The target is a bacterial DUF503 domain-containing protein, or possibly one domain of it.

Target sequence: MVVASQTWELSLHGCASLKQKRSVIRSLRDRLRSKFNVSVAETGLQDVHARALLTIAVVSSDGRLVQSVLDKADRLVEEHGVATIVRVDREVY

Starting nanobody, numbered sequentially along the chain: QVQLVESGGGLVQPGGSLRLSCVASGFTSSSSITNWFRQAPGKEREFVAGVNGGTGRLYYADSVKGRFTVSRDDAKNTVYLQMNSLKPEDTGVYYCKRYTLSPSESLWGQGTQVTVSS

Structure prediction before any mutation:
């Protein structure tokens, strides 16, 4: 059994308000949930409109599947175009 | 058994340079994520720089951009942190963290002390 998470720190170009940020983050969350069987939440920097911490979590008996999901999710976020990835981190539990 | 070992820390004067190494044993992977963190006494561990081996993308905290460079030697299972133009605020214990596939693990090294002082 493998339980893992991936966290992105995102720079949110053009967001001038927390309202705009919440819309961008909701779009990313909805896209990630639509494509992958993961839990998704904003996990930090909630009061900063130009930045966000976004985390996904995944569980499987197959570590290769876990890595594939995390890699594809990273590509989805990178290619979504509304945010720039400032850093990425992974954790296995 | 999978292990990470950091080395290359030491005492340097402001403006000096150090190169840290993070050597992995017990597995091989060119697609791993490796991040460097640091922790000063009484402070929380903070991100410094990193590399996503799968995409080749490099990441730097704002405080180190232009001064620090991440590189790697996949044949030696090693990731380097070249630290130039060091400042007293760079002082701390530097840790590498690495995600691996075979086995599927997230690992921390023991840390290497960097002290920047006159």
């Amino acid at each position: 059994m493998v339980v893992a998470s991936q966290t992105w720190e995102l720079s949110l170009h053009g967001c001038a308000s927390l309202k705009q940020k919440r819309s961008v983050i909701r779009s990313l969350r909805d896209r990630l949930r639509s494509k992958f069987n993961v839990s998704v939440a904003e996990t930090g920097l909630q009061d900063v409109h130009a930045r966000a911490l976004l985390t996904i979590a995944v569980v499987s008996s197959d570590g290769r599947l876990v890595q594939s999901v995390l890699d594809k999710a990273d590509r989805l976020v990178e290619e979504h175009g509304v945010a720039t990835i400032v850093r990425v981190d992974r954790e296995v539990y | 058994q999978v292990q990470l070992v950091e080395s290359g820390g030491g005492l340097v004067q402001p403006g000096g340079s150090l190169r840290l190494s993070c050597v992995a044993s017990g597995f091989t992977s060119s697609s791993s994520i490796t991040n460097w963190f640091r922790q000063a006494p009484g402070k929380e561990r903070e991100f410094v720089a990193g590399v996503n081996g799968g995409t080749g993308r490099l990441y730097y905290a704002d405080s180190v951009k232009g001064r620090f460079t991440v590189s790697r030697d996949d044949a030696k299972n090693t990731v380097y942190l070249q630290m130039n133009s060091l400042k007293p605020e760079d002082t701390g214990v530097y840790y590498c963290k690495r995600y691996t596939l075979s086995p599927s693990e997230s690992l921390w090294g023991q840390g290497t002390q960097v002290t920047v002082s006159s």

All structures and binding outcomes here were computed, and none was measured.

## Round 1: R57K and S106A

In this model, R57K with S106A appeared to leave the nanobody worse at binding. In CDR2, K57 kept the salt bridge to target E78 but lost the packing that arginine had provided. In CDR3, A106 still lay against target E91 but had no hydroxyl to hydrogen-bond with it. Either loss could explain the decline, and both substitutions were dropped.

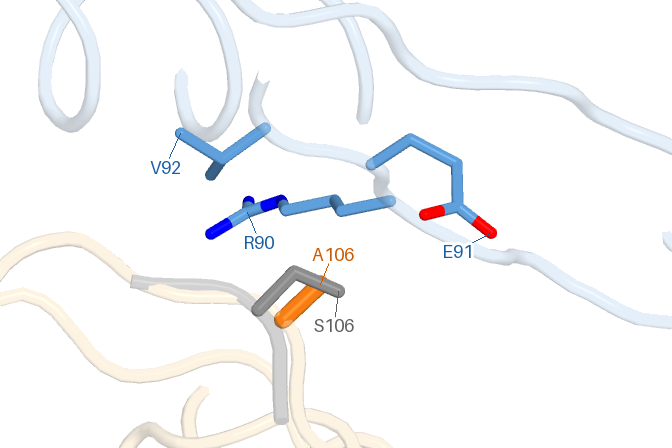
S106A beside target R90, E91 and V92, with the old side chain in gray, the new one in orange and target residues in blue, as in all the close-ups. Throughout, dashed lines are the polar contacts of just the one model drawn; the discussion ignores those that don't recur across predictions.

## Round 2: S106Y

The S106Y variant was predicted to bind far less strongly than the starting design. Serine had fitted against target E91 and hydrogen-bonded to it, whereas the tyrosine variant could not be placed reliably on the target. Tyrosine also has a hydroxyl, but at the end of a large ring that may not have suited this spot. Serine stayed.

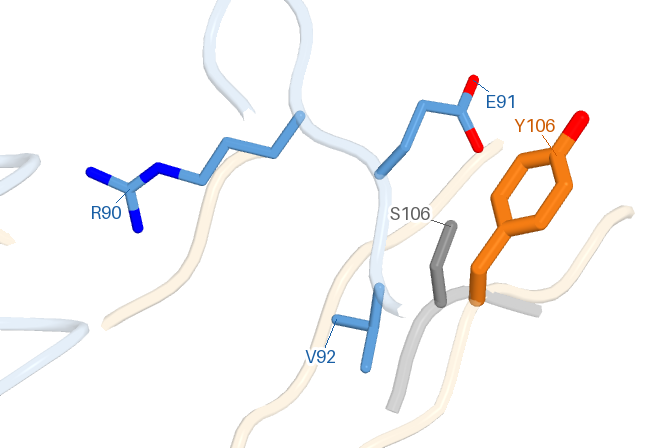
S106Y with target R90, E91 and V92.

## Round 3: S104L

For S104L, the predicted binding verdict was favorable. Serine at this CDR3 position had contacted only target V2, while leucine also reached G63 and V92, plausibly covering a nonpolar patch that a small polar side chain left exposed. Nearby, binder Y99 gained a hydrogen bond to target Q67, and binder L101 lost contact with target R64. This variant became the best design so far.

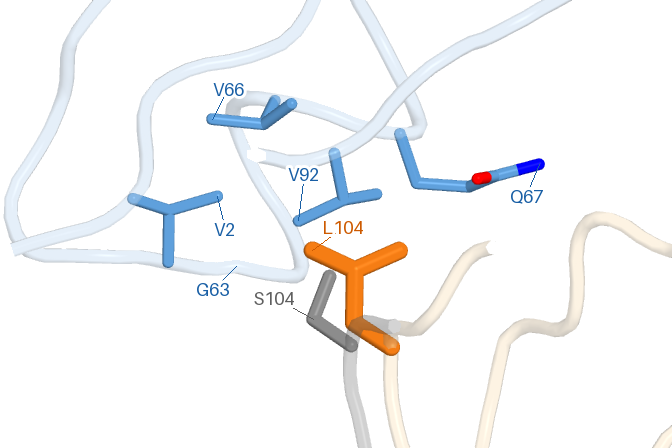
S104L among target V2, G63, V66, Q67 and V92.

## Round 4: K97Q and S106R

Together, K97Q and S106R appeared to make modelled binding much worse, and no dependable pose emerged. In CDR3, K97 had formed salt bridges with target D89 and E91 and a hydrogen bond to the backbone of R90. Neutral glutamine cannot replace those salt bridges. Arginine, meanwhile, displaced a compact serine that in the best design so far touched target E91 and hydrogen-bonded to the V92 backbone. Lost charge, added bulk or both may have been responsible, and neither substitution was kept.

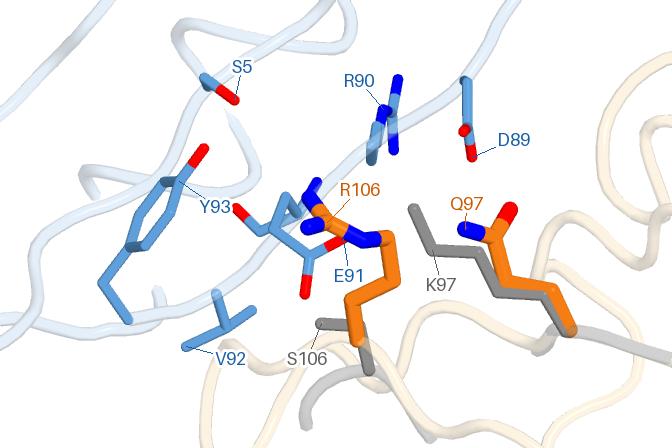
S106R and K97Q laid onto the earlier design's pose, with target S5, D89, R90, E91, V92 and Y93.

## Round 5: N35H

The N35H variant was expected to bind far more weakly than the best design so far. This CDR1 asparagine had hydrogen-bonded to target D89 and the backbone of V88, both on a strand. Histidine can form hydrogen bonds too, but its larger ring probably could not reproduce the amide's geometry. The model found no convincing complex, and N35 was retained.

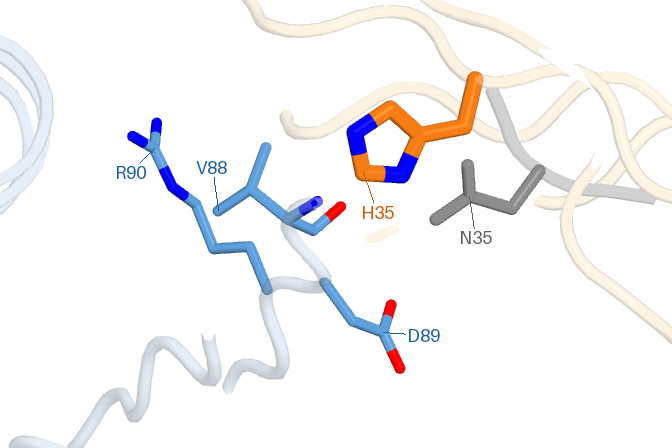
N35H next to target V88, D89 and R90.

## Round 6: I33K and L101E

For I33K with L101E, the computed verdict was strongly unfavorable, with no trustworthy pose. I33 in CDR1 had rested against target V88 and R90, and L101 in CDR3 against target Q67. Both hydrophobic side chains gave way to charged ones, which are costly to bury, and lysine may also have been repelled by target R90. Their separate effects were not resolved, and both were discarded.

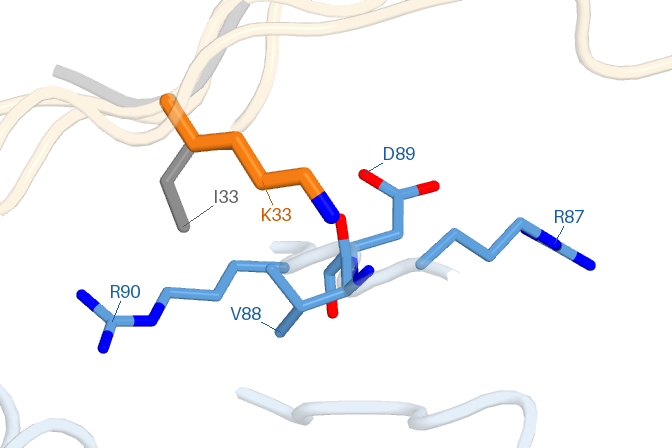
I33K laid onto the earlier design's pose, with target R87, V88, D89 and R90.

## Round 7: Y99L

In the model, Y99L left the nanobody a weaker binder. Leucine preserved this CDR3 position's packing against target R90 and V92 but gave up both the packing and the hydrogen bond with Q67. Binder S106 also lost its bond to the target V92 backbone, although binder L104 picked up target V66. Leucine seemed to offer too little in exchange for the polar contacts, so tyrosine stayed.

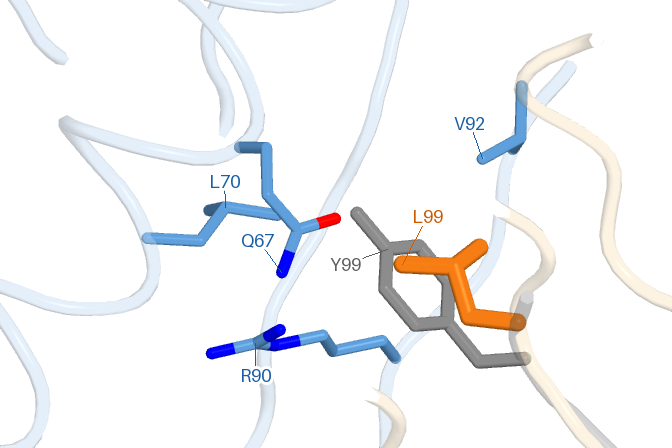
Y99L with target Q67, L70, R90 and V92.

## Round 8: Y99F, L104P and E105Y

The variant carrying Y99F, L104P and E105Y was predicted to bind much less strongly than the best design so far. F99 kept tyrosine's packing but lost the hydrogen bond to target Q67. P104 made no consistent contact where leucine had met target V2, G63 and V92, though Y105 now lay against V2 and V92, the latter only grazed by glutamate before. Binder S106 lost its contacts with target E91 and V92, while the backbone of binder S31 gained a hydrogen bond to target Q67. Proline may have reshaped CDR3, but its effect was not isolated. None of the substitutions went forward.

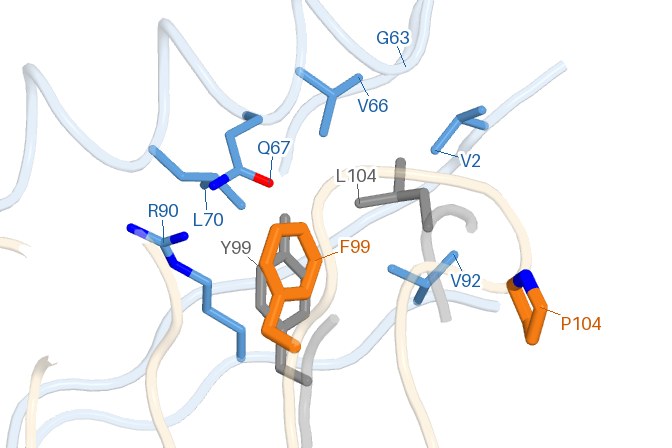
Y99F and L104P with target V2, G63, V66, Q67, L70, R90 and V92.

## Round 9: G54Y and L101W

For G54Y with L101W, the predicted verdict was favorable. Leucine had touched only target Q67, whereas tryptophan spread along that helix to G63 and R64 as well. In CDR2, glycine had made no lasting contact, and tyrosine brushed target Q67, D71 and R90. Binder N52 gained packing against target V88, while binder K97 lost its hydrogen bond to the target R90 backbone. Broader coverage by aromatic rings was a plausible explanation, although neither substitution was tested alone. Both were carried forward.

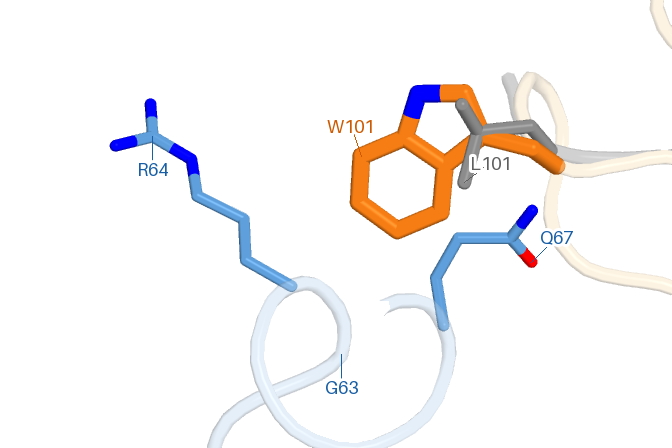
L101W against target G63, R64 and Q67.

## Round 10: Y54K

Y54K appeared to weaken binding in the model. In place of tyrosine's light contacts, lysine lay against target D71 and formed a salt bridge with it. Binder K97 also regained its bond to the target R90 backbone, while binder N52 lost contact with target V88. The contacts did not readily explain the decline, though an exposed salt bridge often gains little over interacting with water. Y54 remained.

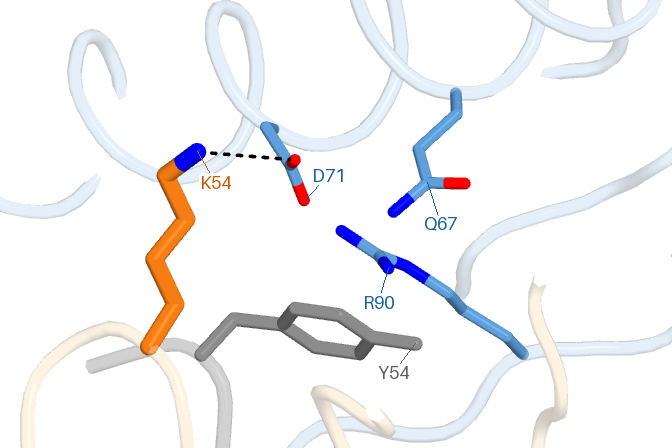
Y54K near target Q67, D71 and R90.

## Round 11: T100S

The T100S variant was predicted to bind about as strongly as the best design so far. Neither threonine nor serine at this CDR3 position stayed in contact with the target, so removing a methyl group presumably mattered little. Threonine was kept.

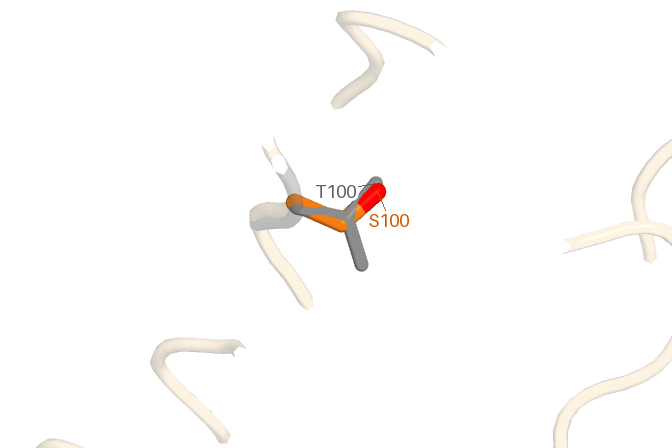
T100S, with no target residue close enough to be drawn.

## Round 12: Y54E

The computed verdict on Y54E was strongly unfavorable. Glutamate put a negative charge close to target D71, where the neutral tyrosine had made only glancing contact, and repulsion was the likely cost. Binder D62 lost its salt bridge to target R51, and contact with target V88 passed from binder N52 to I33. Both charges had now fared worse than tyrosine here, the negative one more so, and Y54 again stayed.

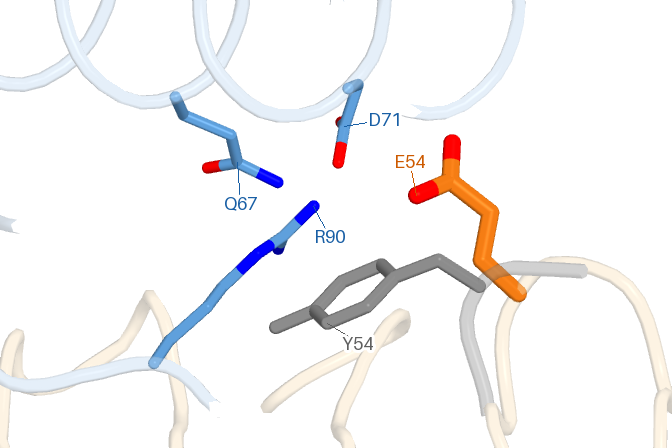
Y54E near target Q67, D71 and R90.

## Round 13: S32A, I33L and E105Q

In this model, S32A, I33L and E105Q together left the nanobody worse at binding. Binder position 32 remained clear of the target, and position 105 still only skimmed target V92. L33 contacted target V88, D89 and R90, where isoleucine in the best design so far met only R90, but binder N52 lost its packing against V88. The wider contact did not explain the decline, which could not be assigned to any one substitution. All were dropped.

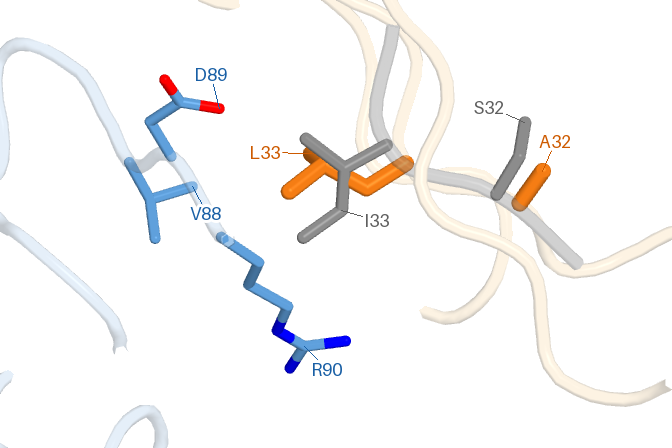
I33L and S32A with target V88, D89 and R90.

## Round 14: R57T, T100S and W101R

The variant with R57T, T100S and W101R was expected to bind far less strongly, and its position on the target was uncertain. Threonine lacked the reach and charge that had paired R57 with target E78. Arginine replaced the ring that had covered target G63, R64 and Q67, and may have been repelled by R64. Since T100S had been neutral alone, the other substitutions were the likelier causes. The best design so far was unchanged.

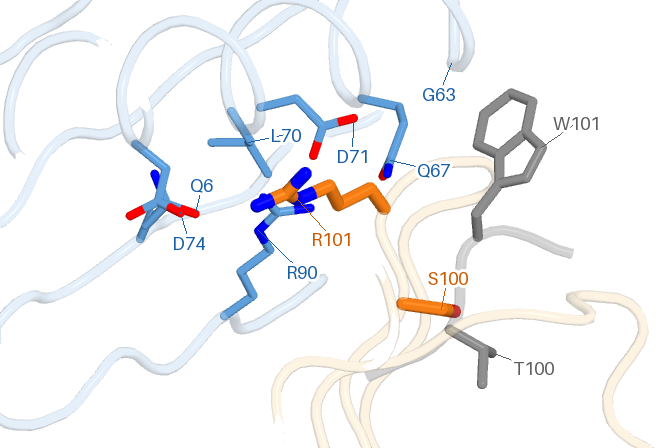
W101R and T100S laid onto the earlier design's pose, with target Q6, G63, Q67, L70, D71, D74 and R90.

## Round 15: L104S

For L104S, a return to the starting residue, the predicted verdict was strongly unfavorable. Leucine had sat against target V2 and V92, which serine only just reached. Binder Y99 also lost its packing against target Q67, and a new hydrogen bond from binder S106 to the target R90 backbone evidently did not compensate. Together with round 3, this supported a real role for hydrophobic bulk here. Leucine was retained.

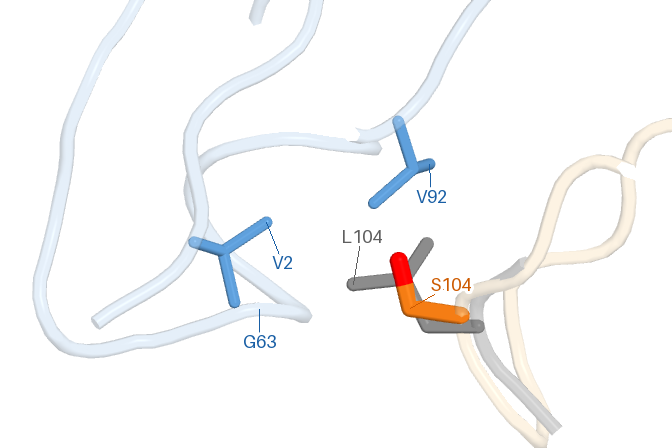
L104S with target V2, G63 and V92.

## Round 16: Y54F, Y99E and E105D

Y54F, Y99E and E105D together appeared to improve modelled binding. F54 settled against target D71, which tyrosine had only brushed. E99 gave up tyrosine's contacts with target Q67 but still lay against R90 and V92, and it added a salt bridge to R90. D105, like glutamate, hardly touched target V92.

Elsewhere, binder W101 gained target V66, binder K97 recovered its bond to the target R90 backbone, and binder I33 took over target V88 from N52. Binder S106 lost its packing against target E91. The salt bridge may have made up for leaving Q67, as leucine could not in round 7, but no substitution was isolated. All were carried forward.

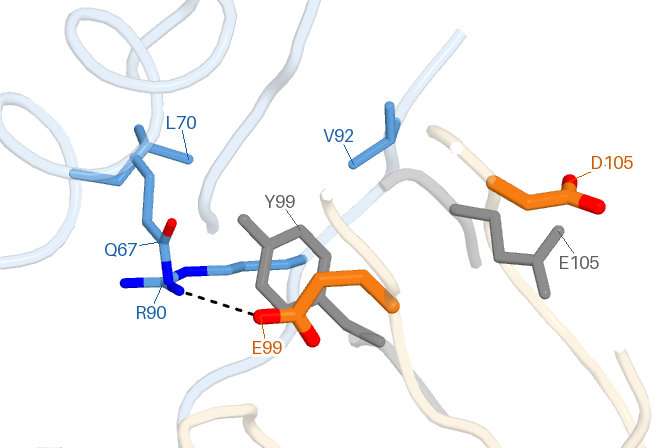
Y99E and E105D with target Q67, L70, R90 and V92.

## Round 17: S106F

The S106F variant was predicted to bind much more weakly than the best design so far. Phenylalanine lay against target E91 and V92, but serine's hydrogen bond to the V92 backbone disappeared, and binder E99 lost contact with V92. As with tyrosine earlier, a large ring seemed a poor substitute for a small hydrogen-bonding side chain. Serine stayed.

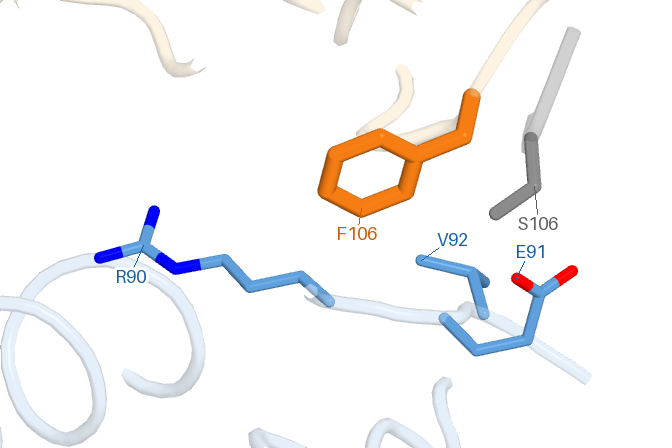
S106F with target R90, E91 and V92.

## The final design and the target's preferences

The best design overall came from round 16 and differed from the start by G54F, Y99E, L101W, S104L and E105D. It was predicted to bind far better than the starting nanobody, with a confidently modelled interface.

Final sequence: QVQLVESGGGLVQPGGSLRLSCVASGFTSSSSITNWFRQAPGKEREFVAGVNGFTGRLYYADSVKGRFTVSRDDAKNTVYLQMNSLKPEDTGVYYCKRETWSPLDSLWGQGTQVTVSS

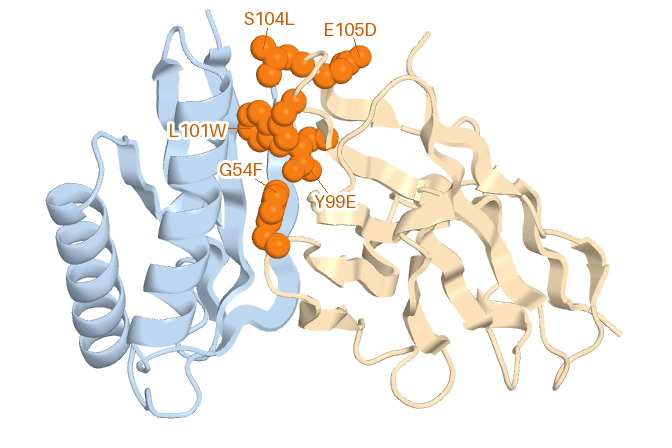
The whole final complex, with the target in pale blue, the binder in pale orange and the side chains that differ from the start as orange spheres.

Along the target strand from I85 to V92, the predictions favored compact hydrogen-bonding side chains and matched charges. Binder N35 bonded to target V88 and D89, and binder S106 to the target V92 backbone. Binder K97 paired with target D89 and E91, and binder E99 with target R90, though the evidence for these charges came from combined substitutions. Binder I33 supplied hydrophobic packing on this strand, alongside F47 and Y59, which were never varied.

Around target V2, V92 and the helix bearing Q67, the predictions favored hydrophobic bulk. Binder L104 had the clearest support, while binder W101 finished against target V66, Q67, L70 and V92. Further along the helix, the favored designs had an uncharged ring at binder position 54 by target D71, the untested N52 bonded to target D74, and an arginine at position 57 paired with target E78.

The predictions argued against large side chains at binder position 106, histidine at 35, serine at 104, leucine at 99 and a charge at 54, especially a negative one. Less directly, they disfavored adding charge at binder positions 33 and 101 or removing it at 57 and 97.